A small patch of strand and loop on the co-chaperonin GroES 2 of Vibrio vulnificus poses a mixed chemical problem. Acidic and basic side chains lie among aliphatic ones and exposed backbone, so a binder has to cover nonpolar surface without leaving polar groups unpaired. All structures and changes in binding described here come from computational prediction, with no laboratory measurement.

The target sequence is: MNIRPLNDKLIVERQEVENKSEGGIVLTSQSVKKSNRGKVIAAGLGKRLENGERASMEVKVGDVVIFNDGYGVKTEKMDGKEYLILSESDVLAIVE

The starting nanobody is: EVQLVESGGGLVQAGGSLRLSCVASGITLGKYYEAWYRQPPGNERDWVATIGKFRSTYADSVKGRFTVSRDNAKNTLYLQMNSLEPEDTATYYCWDQEKQIWGQGTLVTVSS

Predicted starting complex, target first:
């Protein structure tokens, strides 16, 4: 996929998370639930500033982020994969 | 013209080390992030490491063994690769966010 995010946008691949009980039992009726975690696949250069420079981006390719999955988060499907397009302001935390 | 040129690849035995270099011309590194990717023979290009202004991030498969760094005075990106494994065999590419360009790649072959 060749998508270049503009401004402060991020292309994020949502991570799938299995819910397991303590003791290793897999939840069979809901084997996979969507998480609010994702891996950043691409990142914009930052919002444009009045002087022609860009506001620094804290998030970069390779980061795993926890994000706010709200109204402004867009989904794009390509080649059978789902990608999220969100703003850096939708990111709540970087998992280190 | 904007150009990234990788060097430092070669044949190395498992457990060995290599340092890759990526010299930039026509662009100044460090304003945005740079990254290393690798493409194993017959496979897709995989992300390896990213260096930003304040911190670096690594793929799980290379954490603790690889270190990305940048020398702004030499306009050069580095990848120090230690404890190399046969699975690290690939063509390694540097990439720059600002211009979204790739280098030509340098081949690393790790023999057992």

Numbering runs sequentially along each chain, without an antibody scheme. Every substitution is in the binder, and each variant is compared with the template, the best design up to that point.

With S56I, binding is expected to fall sharply relative to the starting template. Serine 56, in CDR2, only grazes target K60, and the isoleucine variant cannot be placed reliably. A branched hydrophobic side chain may crowd the loop, but so slight a contact does not explain the loss.

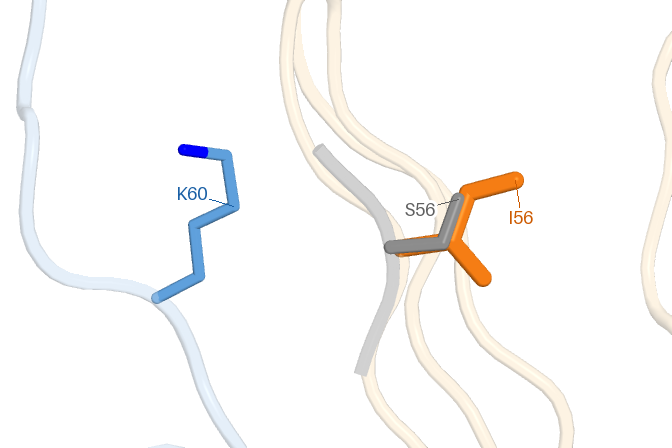
S56I beside target K60, with the old side chain in gray, the new one in orange and target residues in blue. The close-ups each come from a single predicted structure, whose polar contacts are dashed; the text follows the consensus of the predictions, so the two can differ.

The predicted consequence of T57V is greatly weakened binding. This CDR2 threonine hydrogen-bonds to target K60 and D63 and rests against G62. Valine has nearly the same shape but no hydroxyl, and no trustworthy complex emerges, suggesting that this template depends on those hydrogen bonds.

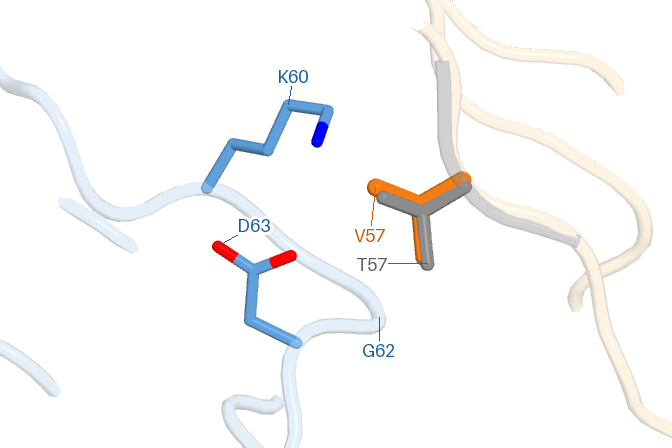
T57V laid onto the template's pose, with target K60, G62 and D63.

The Q97H variant looks like a much worse binder in the model. From CDR3, Q97 hydrogen-bonds to the backbone of target A43 and G44 and lies against L45. Histidine leaves the docking uncertain, probably because a rigid ring cannot reproduce the reach and geometry of the glutamine amide.

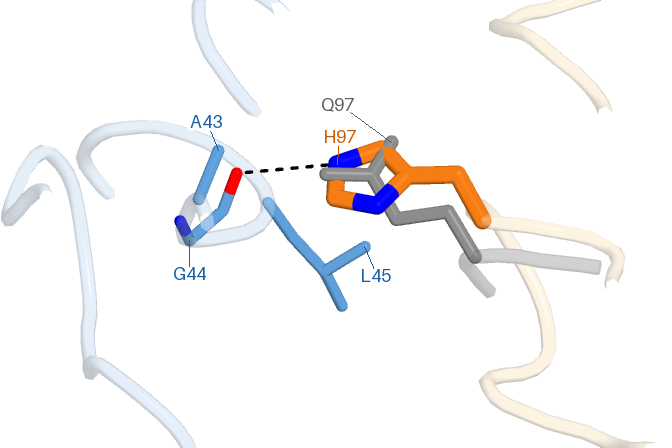
Q97H with target A43, G44 and L45.

With Y32F and Y33V together, predicted binding increases. In CDR1, F32 keeps the tyrosine's packing against target L45 and R54, so the hydroxyl seems dispensable. V33 still touches target K60 but gives up the tyrosine's contact with V61, and binder K31 loses its salt bridge to target E53. These contacts do not explain the gain, and neither substitution can be credited alone. The pair becomes the template.

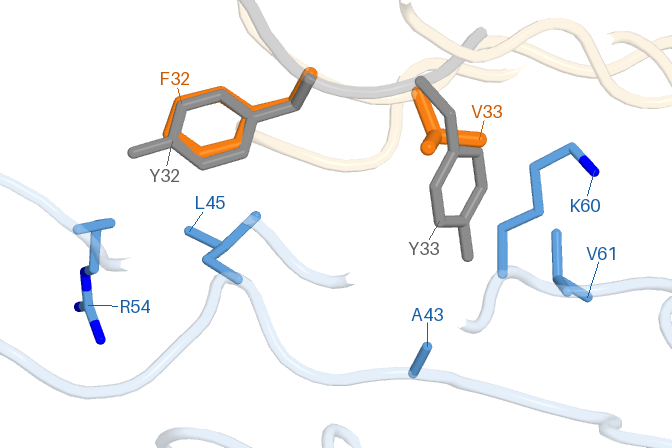
Y32F and Y33V with target A43, L45, R54, K60 and V61.

Combining R55E and Q97Y weakens modelled binding severely, leaving no dependable pose. R55, in CDR2, forms a salt bridge with target D63, hydrogen-bonds to the E58 backbone and lies along K60, despite their like charges. Glutamate would face D63 with the wrong charge, while tyrosine removes the backbone-binding amide at 97. Either could be responsible.

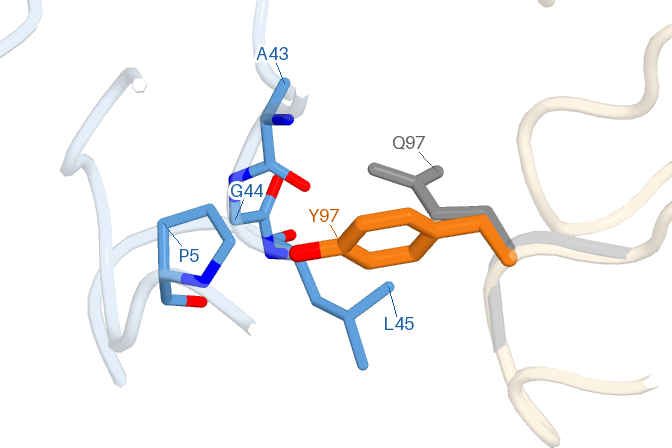
Q97Y from this variant laid onto the template's pose, with target P5, A43, G44 and L45.

Q97W is also predicted to make a far poorer binder, with no settled position on the target. Tryptophan offers more surface to target L45, but presumably cannot replace the glutamine's hydrogen bonds to A43 and G44. As with histidine, a ring seems ill suited to this stretch of backbone.

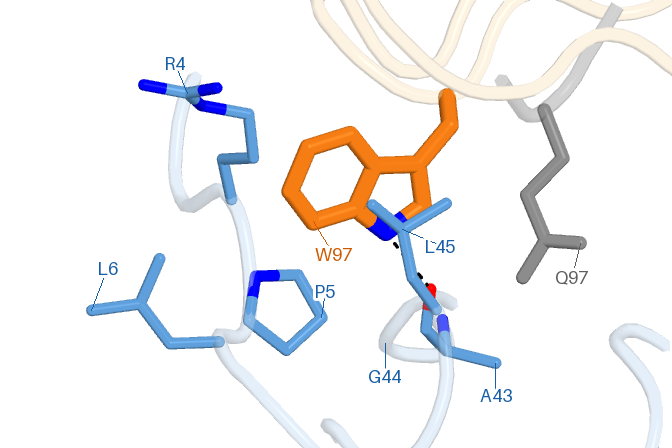
Q97W with target R4, P5, L6, A43, G44 and L45.

When T57V is made in the F32/V33 template, binding is expected to drop steeply. The threonine still hydrogen-bonds to target K60 and D63 here, and without its hydroxyl the complex is again poorly defined.

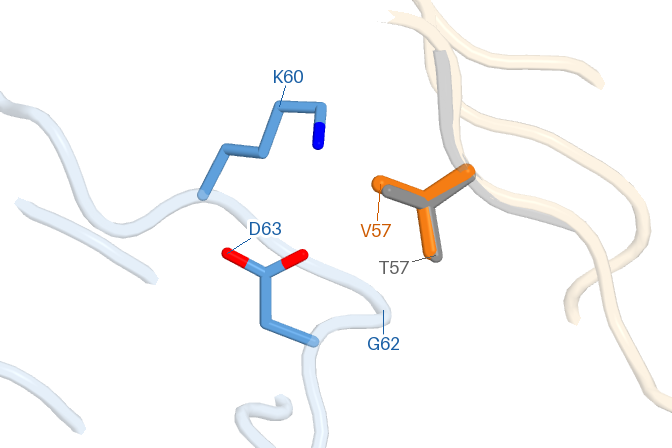
T57V laid onto the template's pose, with target K60, G62 and D63.

For F54K, the prediction is a large loss of binding. F54, in CDR2, has no persistent contact with the target, yet the lysine variant fails to dock convincingly. The contacts offer no explanation.

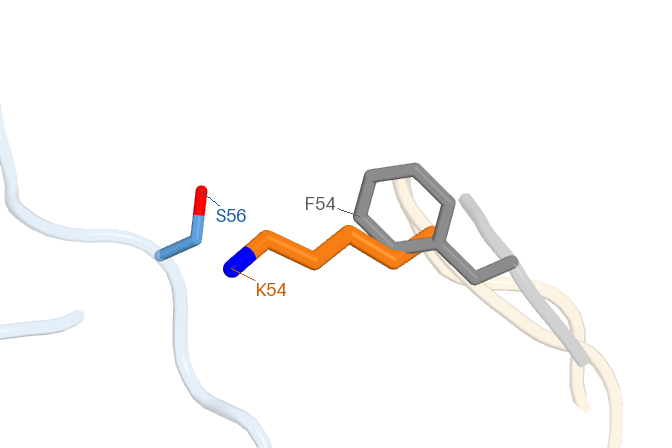
F54K with S56 of the target.

The variant carrying R55T and S56V looks much weaker in the prediction, and its pose is unresolved. Threonine is uncharged and probably too short to reach target D63 and the E58 backbone as arginine does. Valine meanwhile puts a branched side chain at 56, near target K60, where isoleucine has already fared badly. The two effects cannot be separated.

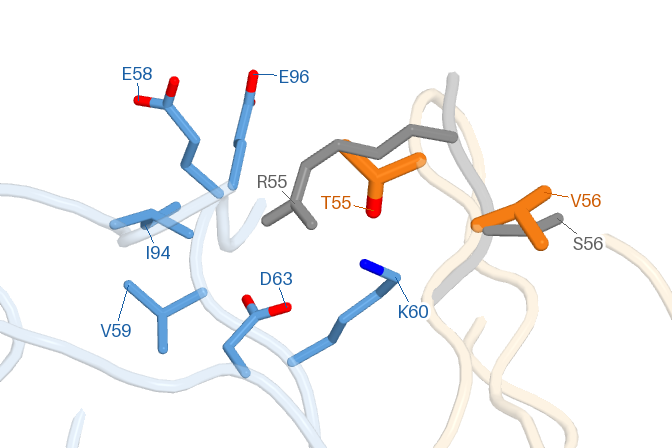
R55T and S56V laid onto the template's pose, with target E58, V59, K60, D63, I94 and E96.

With T50M, computed binding decreases greatly. This CDR2 threonine sits against target K60 and V61 and hydrogen-bonds to the V61 backbone. Methionine has no hydroxyl and needs more room, either of which could explain why no reliable complex is found.

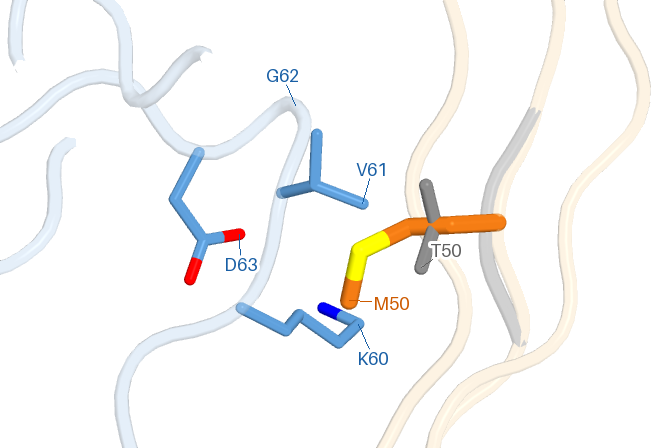
T50M laid onto the template's pose, with target K60, V61, G62 and D63.

The expected result of S56R with Q100T is much weaker binding, again without a credible pose. Arginine brings bulk and positive charge to a position that just brushes target K60. In CDR3, the shorter threonine may lose the packing of Q100 against target R4. The variant does not tell us which matters more.

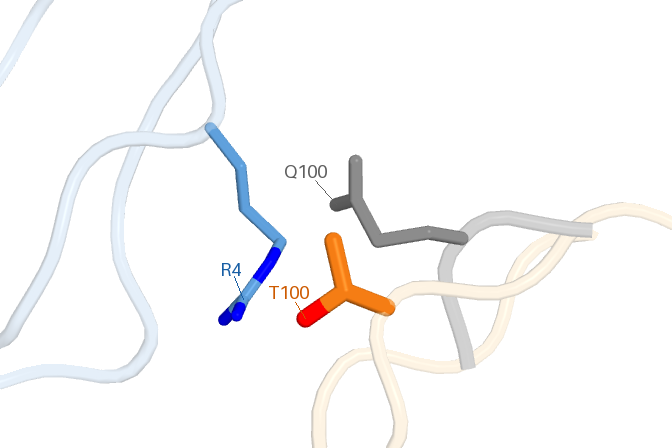
Q100T from this variant, with target R4.

F32M with V33Q gives a predicted binder that is worse than the template. M32 still packs against target L45 and R54, while Q33 keeps the K60 contact and adds hydrogen bonds to the backbone of V59 and V61. Binder W47 also gains contact with target V61, and T57 with G62. The added contacts leave the decline unexplained, although losing the flat ring at 32 or burying an amide at 33 might cost more than they return.

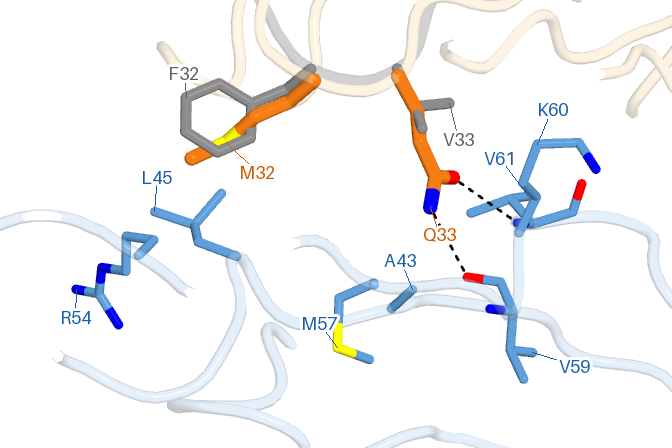
F32M and V33Q with target A43, L45, R54, M57, V59, K60 and V61.

Once V33D and F54K are introduced together, binding is expected to increase. D33 keeps the packing against target K60 and adds a salt bridge to it, while K54, like the phenylalanine, makes no lasting contact. Binder W47 gains contact with target V61, R55 no longer has its charge close to K60, and T57 loses its hydrogen bonds to K60 and D63. Since F54K alone fares badly, the new salt bridge is the likelier source of the gain, though V33D is not tested alone. Both substitutions enter the template.

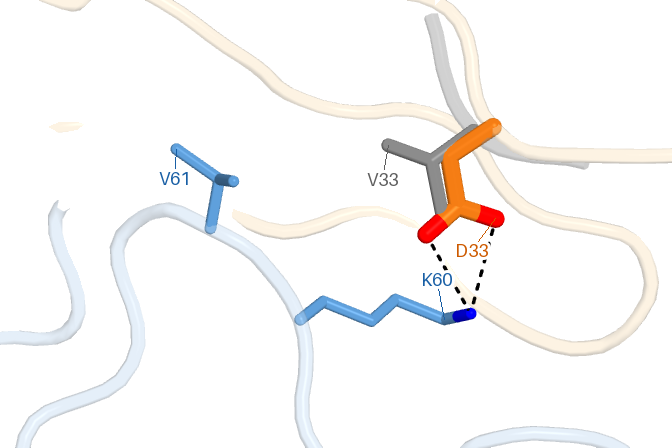
V33D from this variant, with target K60 and V61.

Pairing D33N with T57F greatly weakens predicted binding, and the binder has no well-defined placement. Asparagine keeps the aspartate's shape but lacks the charge that pairs with target K60. Phenylalanine puts a large ring where T57 now only skims target V61 and D63. Lost charge and crowding are both plausible causes.

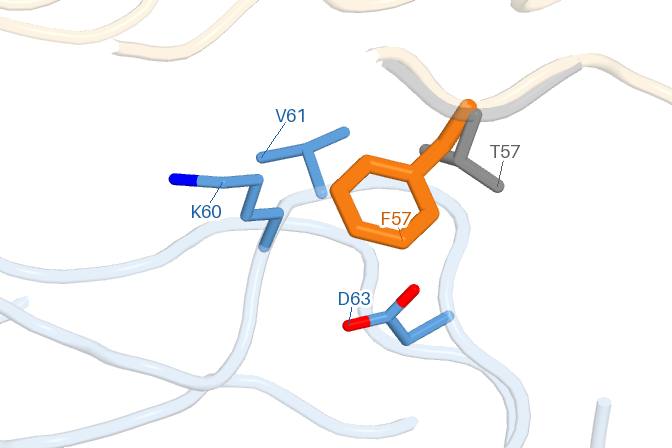
T57F from this variant laid onto the template's pose, with target K60, V61 and D63.

The G52S variant looks like a worse binder in the model. This CDR2 glycine hardly reaches target K60, whereas serine packs against it. The extra contact may hinder the lysine beside D33, or the loop may need glycine's backbone freedom.

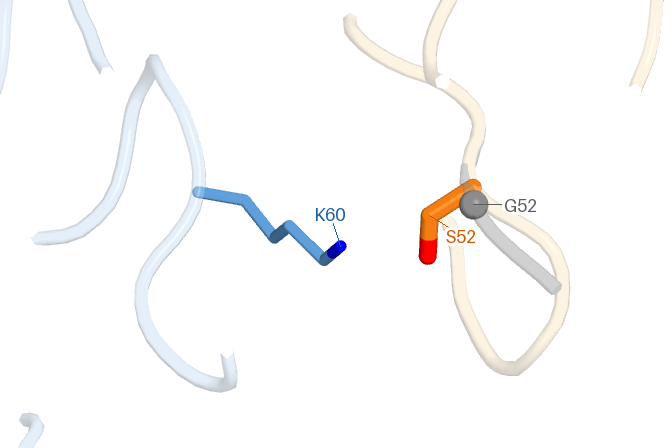
G52S with target K60.

With D33Y and E98K, binding is expected to decline steeply, and no convincing complex forms in the model. Restoring tyrosine at 33 removes the charge that pairs with target K60. E98, in CDR3, makes only glancing contact with target L45, but lysine reverses its charge. Together they remove negative charge from a binder facing several basic residues, though their separate costs are unknown.

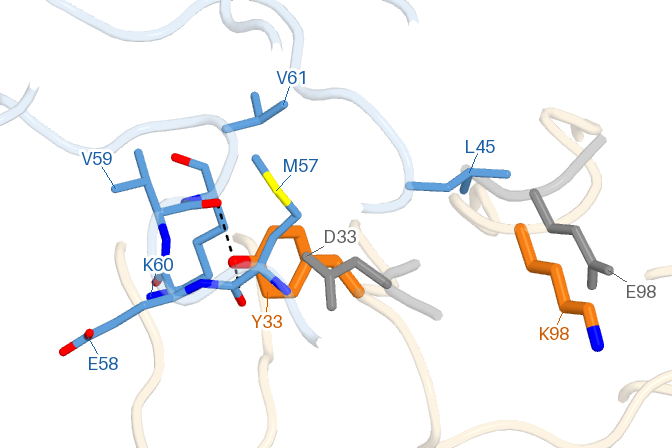
D33Y and E98K with target L45, M57, E58, V59, K60 and V61.

The computed consequence of R55E alone is greatly weakened binding, with the pose left uncertain. Glutamate might seem a good partner for target K60, along which R55 lies. However, it can neither donate the hydrogen bond to the E58 backbone nor pair with D63, and those roles appear to matter more.

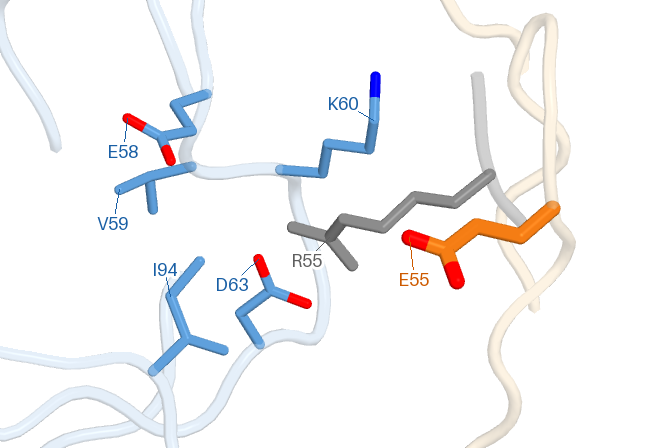
R55E laid onto the template's pose, with target E58, V59, K60, D63 and I94.

In the D33/K54 template, T57V yields a better predicted binder. The threonine here only skims target V61 and D63, whereas valine packs against K60, G62 and D63. The same substitution is very costly in both templates where the hydroxyl makes hydrogen bonds. With those bonds already gone and D33 pairing with K60, a methyl group can apparently take its place to advantage. V57 is kept.

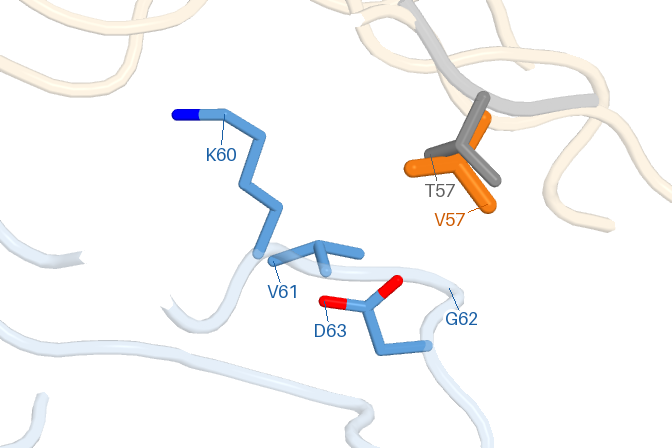
T57V with target K60, V61, G62 and D63.

The best design overall carries Y32F, Y33D, F54K and T57V. It has a confidently modelled interface and is predicted to bind far better than the starting nanobody.

Its sequence is: EVQLVESGGGLVQAGGSLRLSCVASGITLGKFDEAWYRQPPGNERDWVATIGKKRSVYADSVKGRFTVSRDNAKNTLYLQMNSLEPEDTATYYCWDQEKQIWGQGTLVTVSS

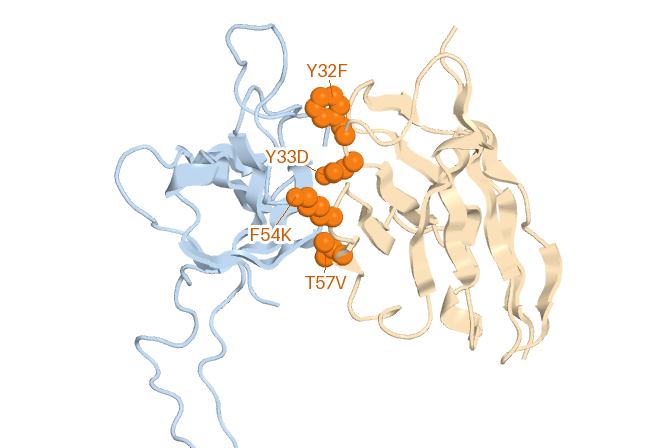
The whole final complex, with the target in pale blue, the binder in pale orange and side chains that differ from the start as orange spheres.

The predictions favor a binder organized around target K60 and the neighboring backbone. That means an aspartate at 33 to pair with the lysine, a threonine at 50 to hydrogen-bond to the V61 backbone, and an arginine at 55 to reach D63 and the E58 backbone. Position 57 suits a small branched residue: threonine while its hydroxyl has partners, and valine once it does not, as in the D33/K54 background. Framework W47, never varied, covers target K39, V61 and G62.

On the other side of the site, the predictions favor phenylalanine at 32 against target L45 and R54, and glutamine at 97 for the A43 and G44 backbone, with Q100 resting on target R4. They argue against rings at 97, an acid at 55, and larger side chains at 50, 52 and 56. Added contacts alone are a poor guide here, and a substitution is best judged against the partners that its position has in the current template.